Researcher: The target is the Rho termination factor N-terminal domain-containing protein from Araneus ventricosus.

Target sequence: MTFLAKHRKEELIALADDMGIEISSNDKKIDICKKVKDSPDFEVEFVRGCLEEIVKQREELKAQAEAAELKRTEALRQERKIELEKMRISNAAEVNSVASPEVKIPKIGSV

Starting binder sequence: SRARKEARIAATKRTIQILRAASREAHRTERANGSSPRIRRTINEIRRTIFSLFGRVYRLRAAVAAQ

Folding the sequences together gives this model.
Amino acid sequence: MTFLAKHRKEELIALADDMGIEISSNDKKIDICKKVKDSPDFEVEFVRGCLEEIVKQREELKAQAEAAELKRTEALRQERKIELEKMRISNAAEVNSVASPEVKIPKIGSV
Amino acid sequence: SRARKEARIAATKRTIQILRAASREAHRTERANGSSPRIRRTINEIRRTIFSLFGRVYRLRAAVAAQ
């Protein structure tokens, strides 16, 4: 079989789209390879170049998605860190504003 | 320079993507309206141009790797 068999089915579908080849949802990978090879627009070096670009674009999108996920996770961690620091500052300010060593016990009946 | 060559690679790849979209449109037109000598010439010209640009990208990448 040709070098086409080494590629994923979704990559061959993208190639077929570039070549104007209709692919049915029932086509197996081997059926798609045959349609590509039999196309009047099939040229080995052109087809190799197309598949190279399809694979590179997939890899670039994957890297972008991974970078975006990492950035989202870091943003959430920083947000939590800021909220905890705000609570520490608020608690420290409350303790320091009490001039006497009065213990703040919840007051029953107070409004 | 290396940075200039990498910028040319990126620009060439963008041009290739534009031409891929044009090829898909030309093929759609052929399917809808039937084949003609004019649409076949258009499809063949786009394919030849893309192939030429693949060669440019290949040579630029080889020059970058040699540094």

Modeller: The structures and binding effects discussed here are computed predictions, not experimental findings.

Researcher: The first round is F51I, in the binder's second helix, where Phe51 rests against target Glu45. Would dropping it from the panel mean missing a better binder?

Modeller: No, drop it; predicted binding declines, and the variant has no reliable placement on the target. Branched isoleucine may fail to cover Glu45 as the flat ring does. The starting binder remains the parent sequence, the one we build on.

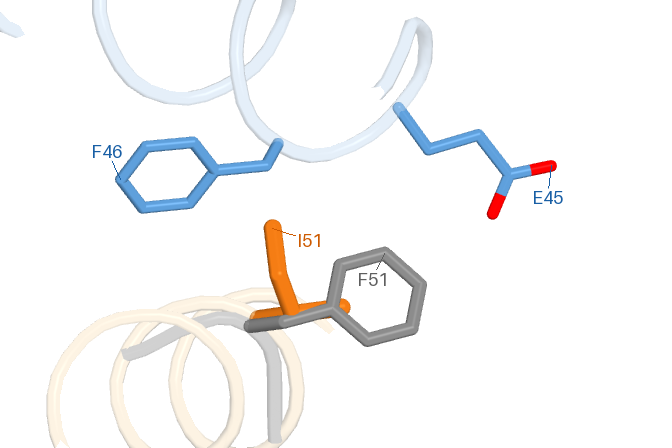
F51I overlaid on the parent sequence's pose near target Glu45 and Phe46, with the old side chain gray, the new one orange and target residues blue. Throughout, dashed lines are the polar contacts of just the one model drawn; only those that persist from model to model count as bonds in the text.

Researcher: In the binder's first helix, His27 lies against target Met19 and Gly20. Gain, loss or no change from H27R?

Modeller: A predicted loss, with no dependable bound arrangement. The compact ring probably fits this spot, where a target helix runs into a loop, better than a long, flexible chain.

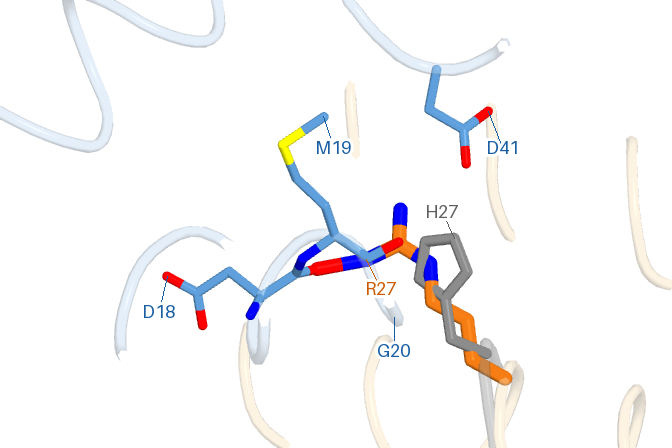
H27R with target Asp18, Met19, Gly20 and Asp41.

Researcher: Binder Lys13, in the first helix, forms a salt bridge with target Glu60. Would K13Y make a stronger or weaker binder?

Modeller: Stronger, by prediction, so K13Y joins the parent sequence. Tyr13 lies against target Glu53 and Lys56. Binder Gln17 and Arg20 gain hydrogen bonds to target Glu53 and Gln57, respectively, while binder Arg61 stops packing against Lys56. A ring covering the carbon stems of charged side chains may be worth more than the salt bridge.

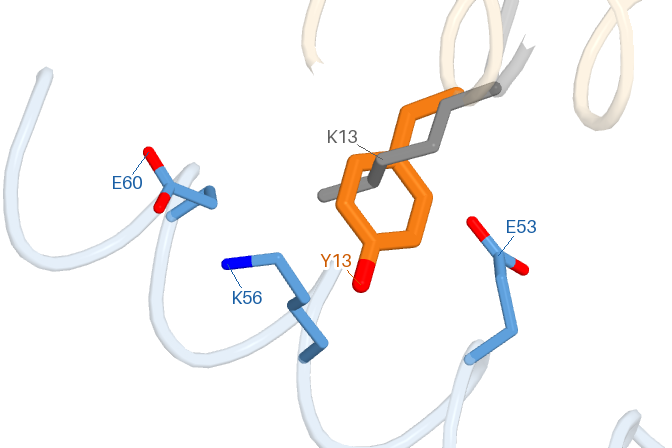
K13Y with target Glu53, Lys56 and Glu60.

Researcher: Ile50, in the binder's second helix, touches target Phe46. Is binding preserved, improved or reduced following I50L?

Modeller: Reduced, in the model. Leu50 still meets Phe46, but binder Tyr13 trades target Glu53 and Lys56 for Gln57, and binder Gln17 loses its hydrogen bond to Glu53. The different branching may shift how the binder sits.

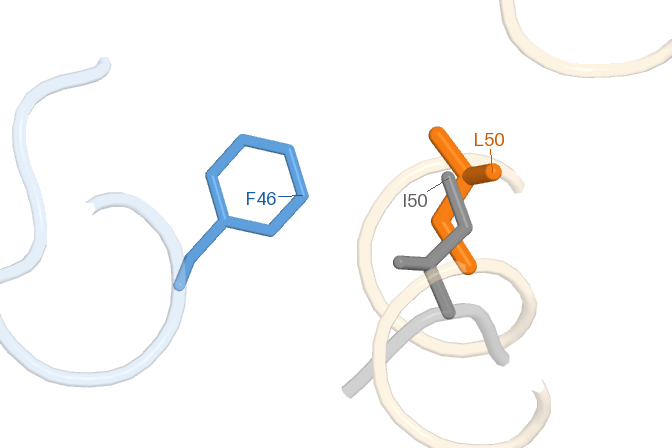
I50L with target Phe46.

Researcher: Ile16, in the binder's first helix, only grazes target Glu53. Does I16Y make the binder stickier?

Modeller: No, it is predicted to be less sticky. Tyr16 hydrogen-bonds to target Asp18. Binder Arg20 and Arg61 gain salt bridges to target Asp17 and Glu53, respectively, and Arg61 meets Lys56 again. However, binder Tyr13 loses its packing against Glu53 and Lys56, and binder Gln17 its hydrogen bond to Glu53. The added bulk seems to displace more useful contacts than it creates.

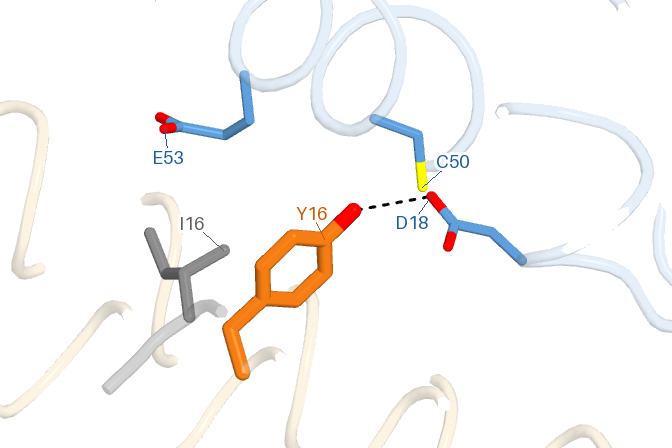
I16Y with target Asp18, Cys50 and Glu53.

Researcher: Arg47, in the binder's second helix, leans on target Asp41 and Phe46 and forms a salt bridge with Asp41. Is binding gained or reduced with R47M?

Modeller: Predicted binding is sharply reduced. Methionine touches both residues but cannot form the salt bridge, which suggests that the charge matters greatly.

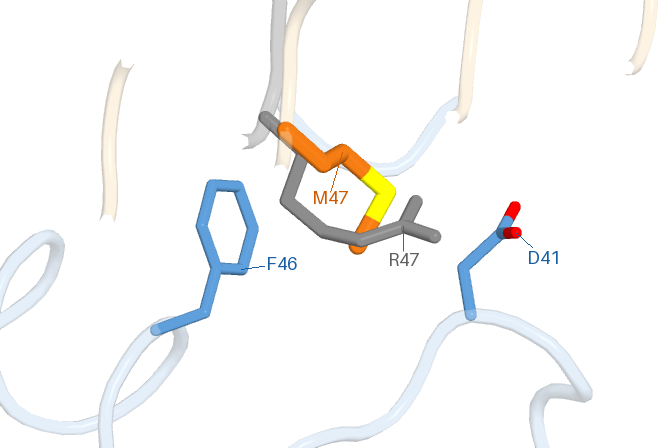
R47M with target Asp41 and Phe46.

Researcher: Further along that helix, binder Phe54 covers target Gly49 and Cys50. Would leaving out F54D mean missing a better binder?

Modeller: No, leave it out; computed binding falls steeply, and no trustworthy complex emerges. Aspartate probably pays to shed water at this uncharged patch, and nearby target glutamates may repel it.

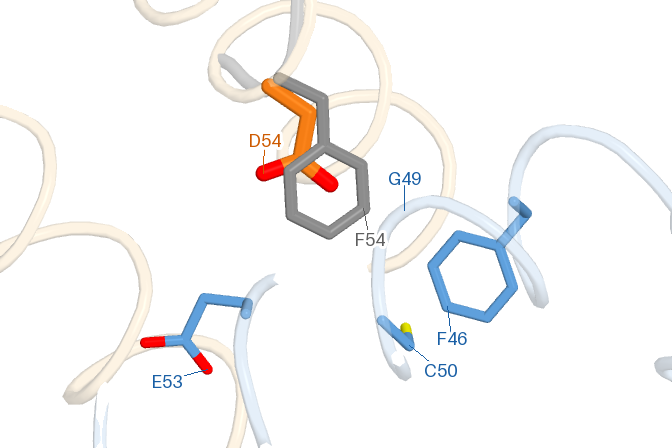
F54D overlaid on the parent sequence's pose, with target Phe46, Gly49, Cys50 and Glu53.

Researcher: Arg20, in the binder's first helix, packs and pairs its charge with target Asp18, and hydrogen-bonds to Gln57. Gain, loss or no change from R20E?

Modeller: A large predicted loss, leaving the binder's position uncertain. Reversing the charge likely turns attraction to Asp18 into repulsion.

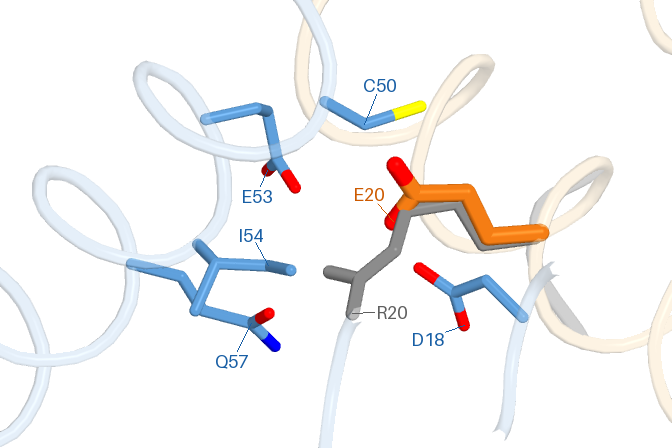
R20E overlaid on the parent sequence's pose, with target Asp18, Cys50, Glu53, Ile54 and Gln57.

Researcher: In the current parent sequence, binder His27 touches target Met19 and Gly20 and hydrogen-bonds to the Met19 backbone. Would H27Q give a stronger or weaker binder?

Modeller: Far weaker in the prediction, with no convincing docked structure. Glutamine and arginine can both donate hydrogen bonds, so histidine's shape may be what neither replaces.

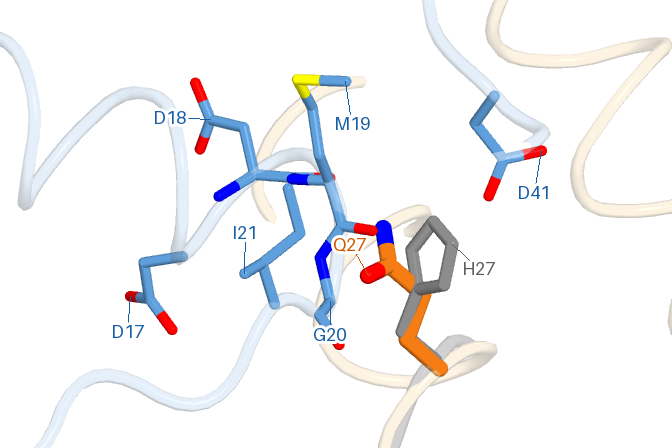
H27Q overlaid on the parent sequence's pose, with target Asp17 through Ile21 and Asp41.

Researcher: Gln17, in the binder's first helix, rests on target Glu53 and hydrogen-bonds to it and to Gln57. Does Q17L preserve, improve or reduce binding?

Modeller: It reduces modelled binding. Leucine only brushes those residues, and its inability to make side-chain hydrogen bonds is the likely cost.

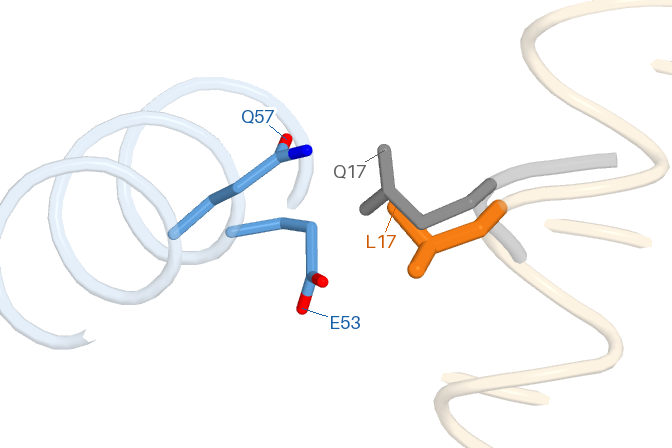
Q17L with target Glu53 and Gln57.

Researcher: This round returns to binder Phe54, over target Gly49 and Cys50. Does F54P make the binder stickier?

Modeller: Yes, it is predicted to be much stickier, and the parent sequence now carries K13Y/F54P. Pro54 touches Gly49. Binder Tyr13 adds contact with target Glu52, and binder Arg20 with target Cys50 and Ile54, although the hydrogen bonds gained with K13Y disappear. A small residue without aspartate's charge may let the binder settle closer. Proline usually strains or bends a helix, however, and the contacts cannot separate a size effect from a backbone effect.

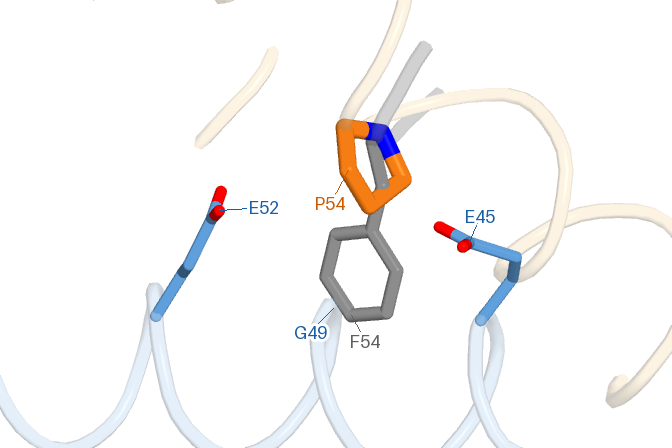
F54P with the previous binder overlaid on the new pose, beside target Glu45, Gly49 and Glu52.

Researcher: Arg24, in the binder's first helix, lies along target Asp17 and forms a salt bridge with Asp18. Is binding gained or reduced with R24K?

Modeller: Greatly reduced, by prediction, with no well-defined binding position. The substitution keeps the charge, so arginine's reach or its broad hydrogen-bonding tip probably matters.

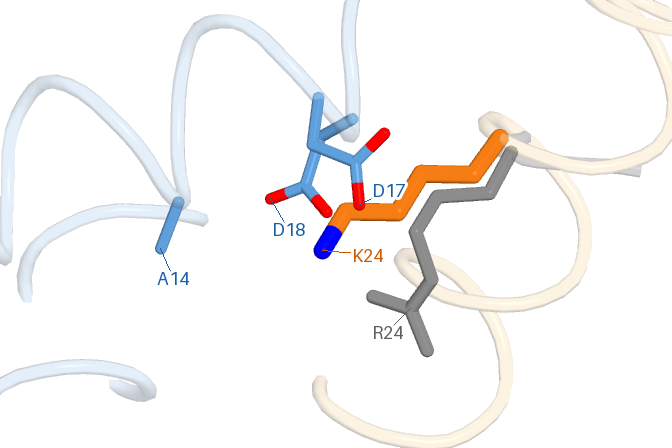
R24K overlaid on the parent sequence's pose, with target Ala14, Asp17 and Asp18.

Researcher: Binder Tyr13 now spans target Glu52, Glu53 and Lys56. Would dropping Y13R mean missing a better binder?

Modeller: No, drop it; expected binding declines. Arg13 forms salt bridges with target Glu53 and Glu60 and still touches Lys56. Binder Gln17 and Arg20 recover their hydrogen bonds, but Arg20 loses a salt bridge to Glu53, and binder Ile50 loses contact with target Gly49. As the comparison with lysine also suggests, a ring seems to suit this position better than a positive charge.

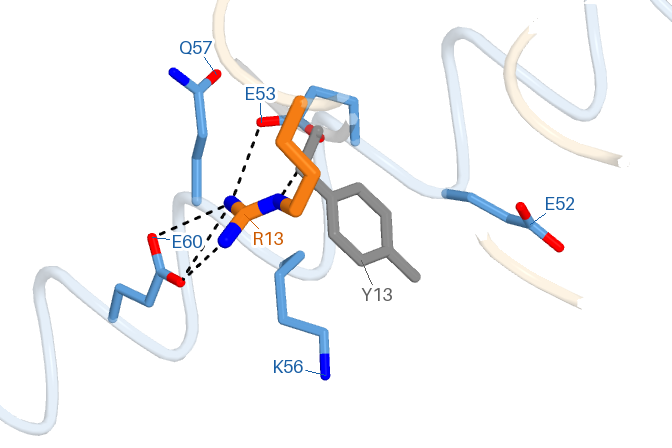
Y13R with target Glu52, Glu53, Lys56, Gln57 and Glu60.

Researcher: Binder Phe51 still sits against target Glu45. Gain, loss or no change from F51R?

Modeller: A large computed loss, and the binder cannot be placed reliably. With both isoleucine and arginine faring worse, the aromatic face seems more useful than either hydrophobicity alone or an opposite charge.

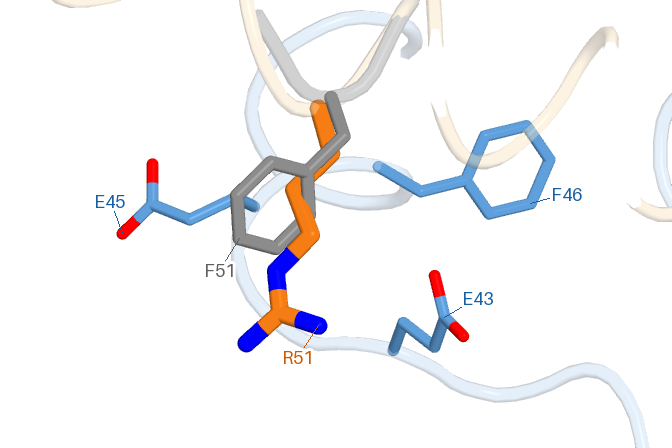
F51R overlaid on the parent sequence's pose, with target Glu43, Glu45 and Phe46.

Researcher: Arg40, in the binder's second helix, forms a salt bridge with Asp41 in a target loop. Would you call R40K stronger or weaker?

Modeller: Much weaker, according to the model, with no clear bound structure. The shorter lysine may not reproduce arginine's pairing geometry.

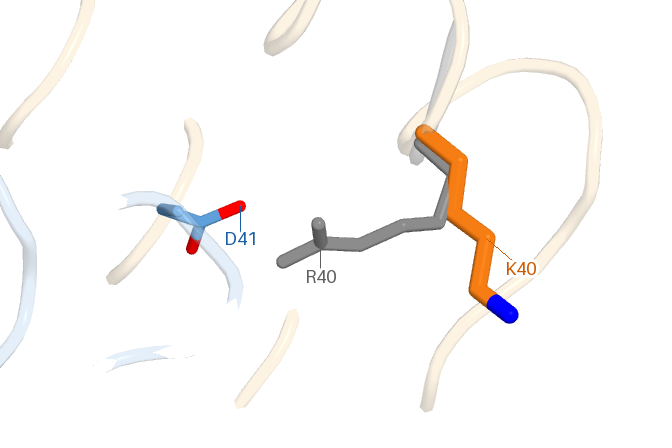
R40K overlaid on the parent sequence's pose, with target Asp41.

Researcher: Ser23, in the binder's first helix, hydrogen-bonds to the backbone of target Asp18. Is binding preserved, improved or reduced following S23R?

Modeller: Predicted binding is heavily reduced, and the docking is uncertain. Arginine is probably too large for a site so close to the target backbone.

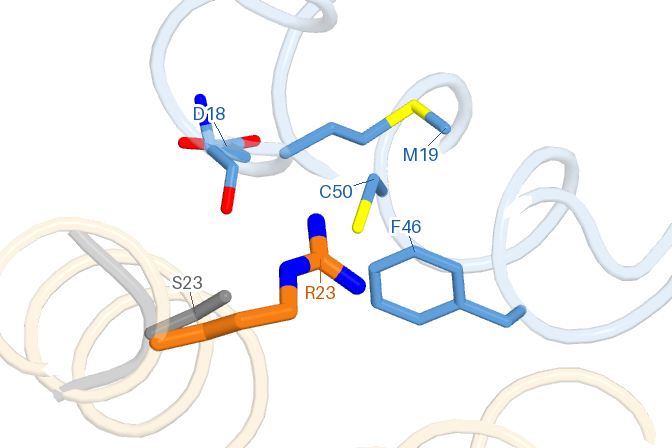
S23R overlaid on the parent sequence's pose, with target Asp18, Met19, Phe46 and Cys50.

Researcher: Which design ranks best overall?

Modeller: K13Y/F54P, which is predicted to bind far better than the starting binder and has a confidently modelled interface.

Its sequence is: SRARKEARIAATYRTIQILRAASREAHRTERANGSSPRIRRTINEIRRTIFSLPGRVYRLRAAVAAQ

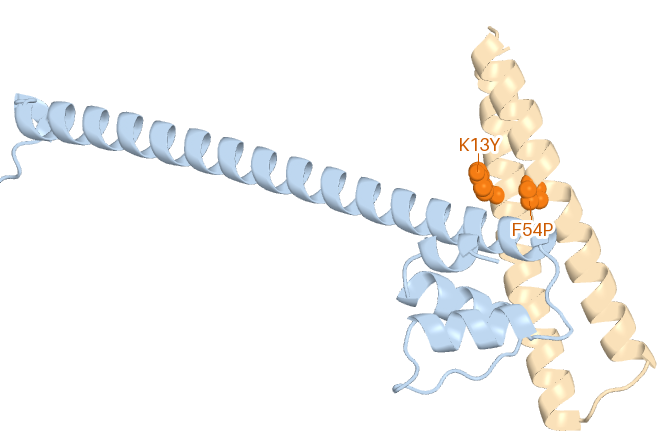
The whole final complex, with the target pale blue, the binder pale orange and the K13Y/F54P side chains as orange spheres.

Researcher: What does this target want from a binder?

Modeller: The predictions favor arginines facing its acidic residues: binder Arg20 at target Asp18 and Glu53, Arg24 at Asp18, Arg40 at Asp41, and Arg47 at Asp41 and Glu43. Binder Arg31 also pairs with target Glu22, though no substitution tests it. Near the target backbone from Asp18 to Gly20, they favor the binder's small Ser23 and compact His27.

Along the target helix from Glu45 to Gln57, the preferred binder residues are aromatic Tyr13 and Phe51, isoleucines at 16 and 50, polar Gln17 and small, uncharged Pro54. The predictions argue against acids at binder positions 20 and 54, extra bulk at 16 and 23, lysine at 24 and 40, removing the charge at 47, and trading the rings at 13, 27 or 51 for arginine simply because the site is acidic.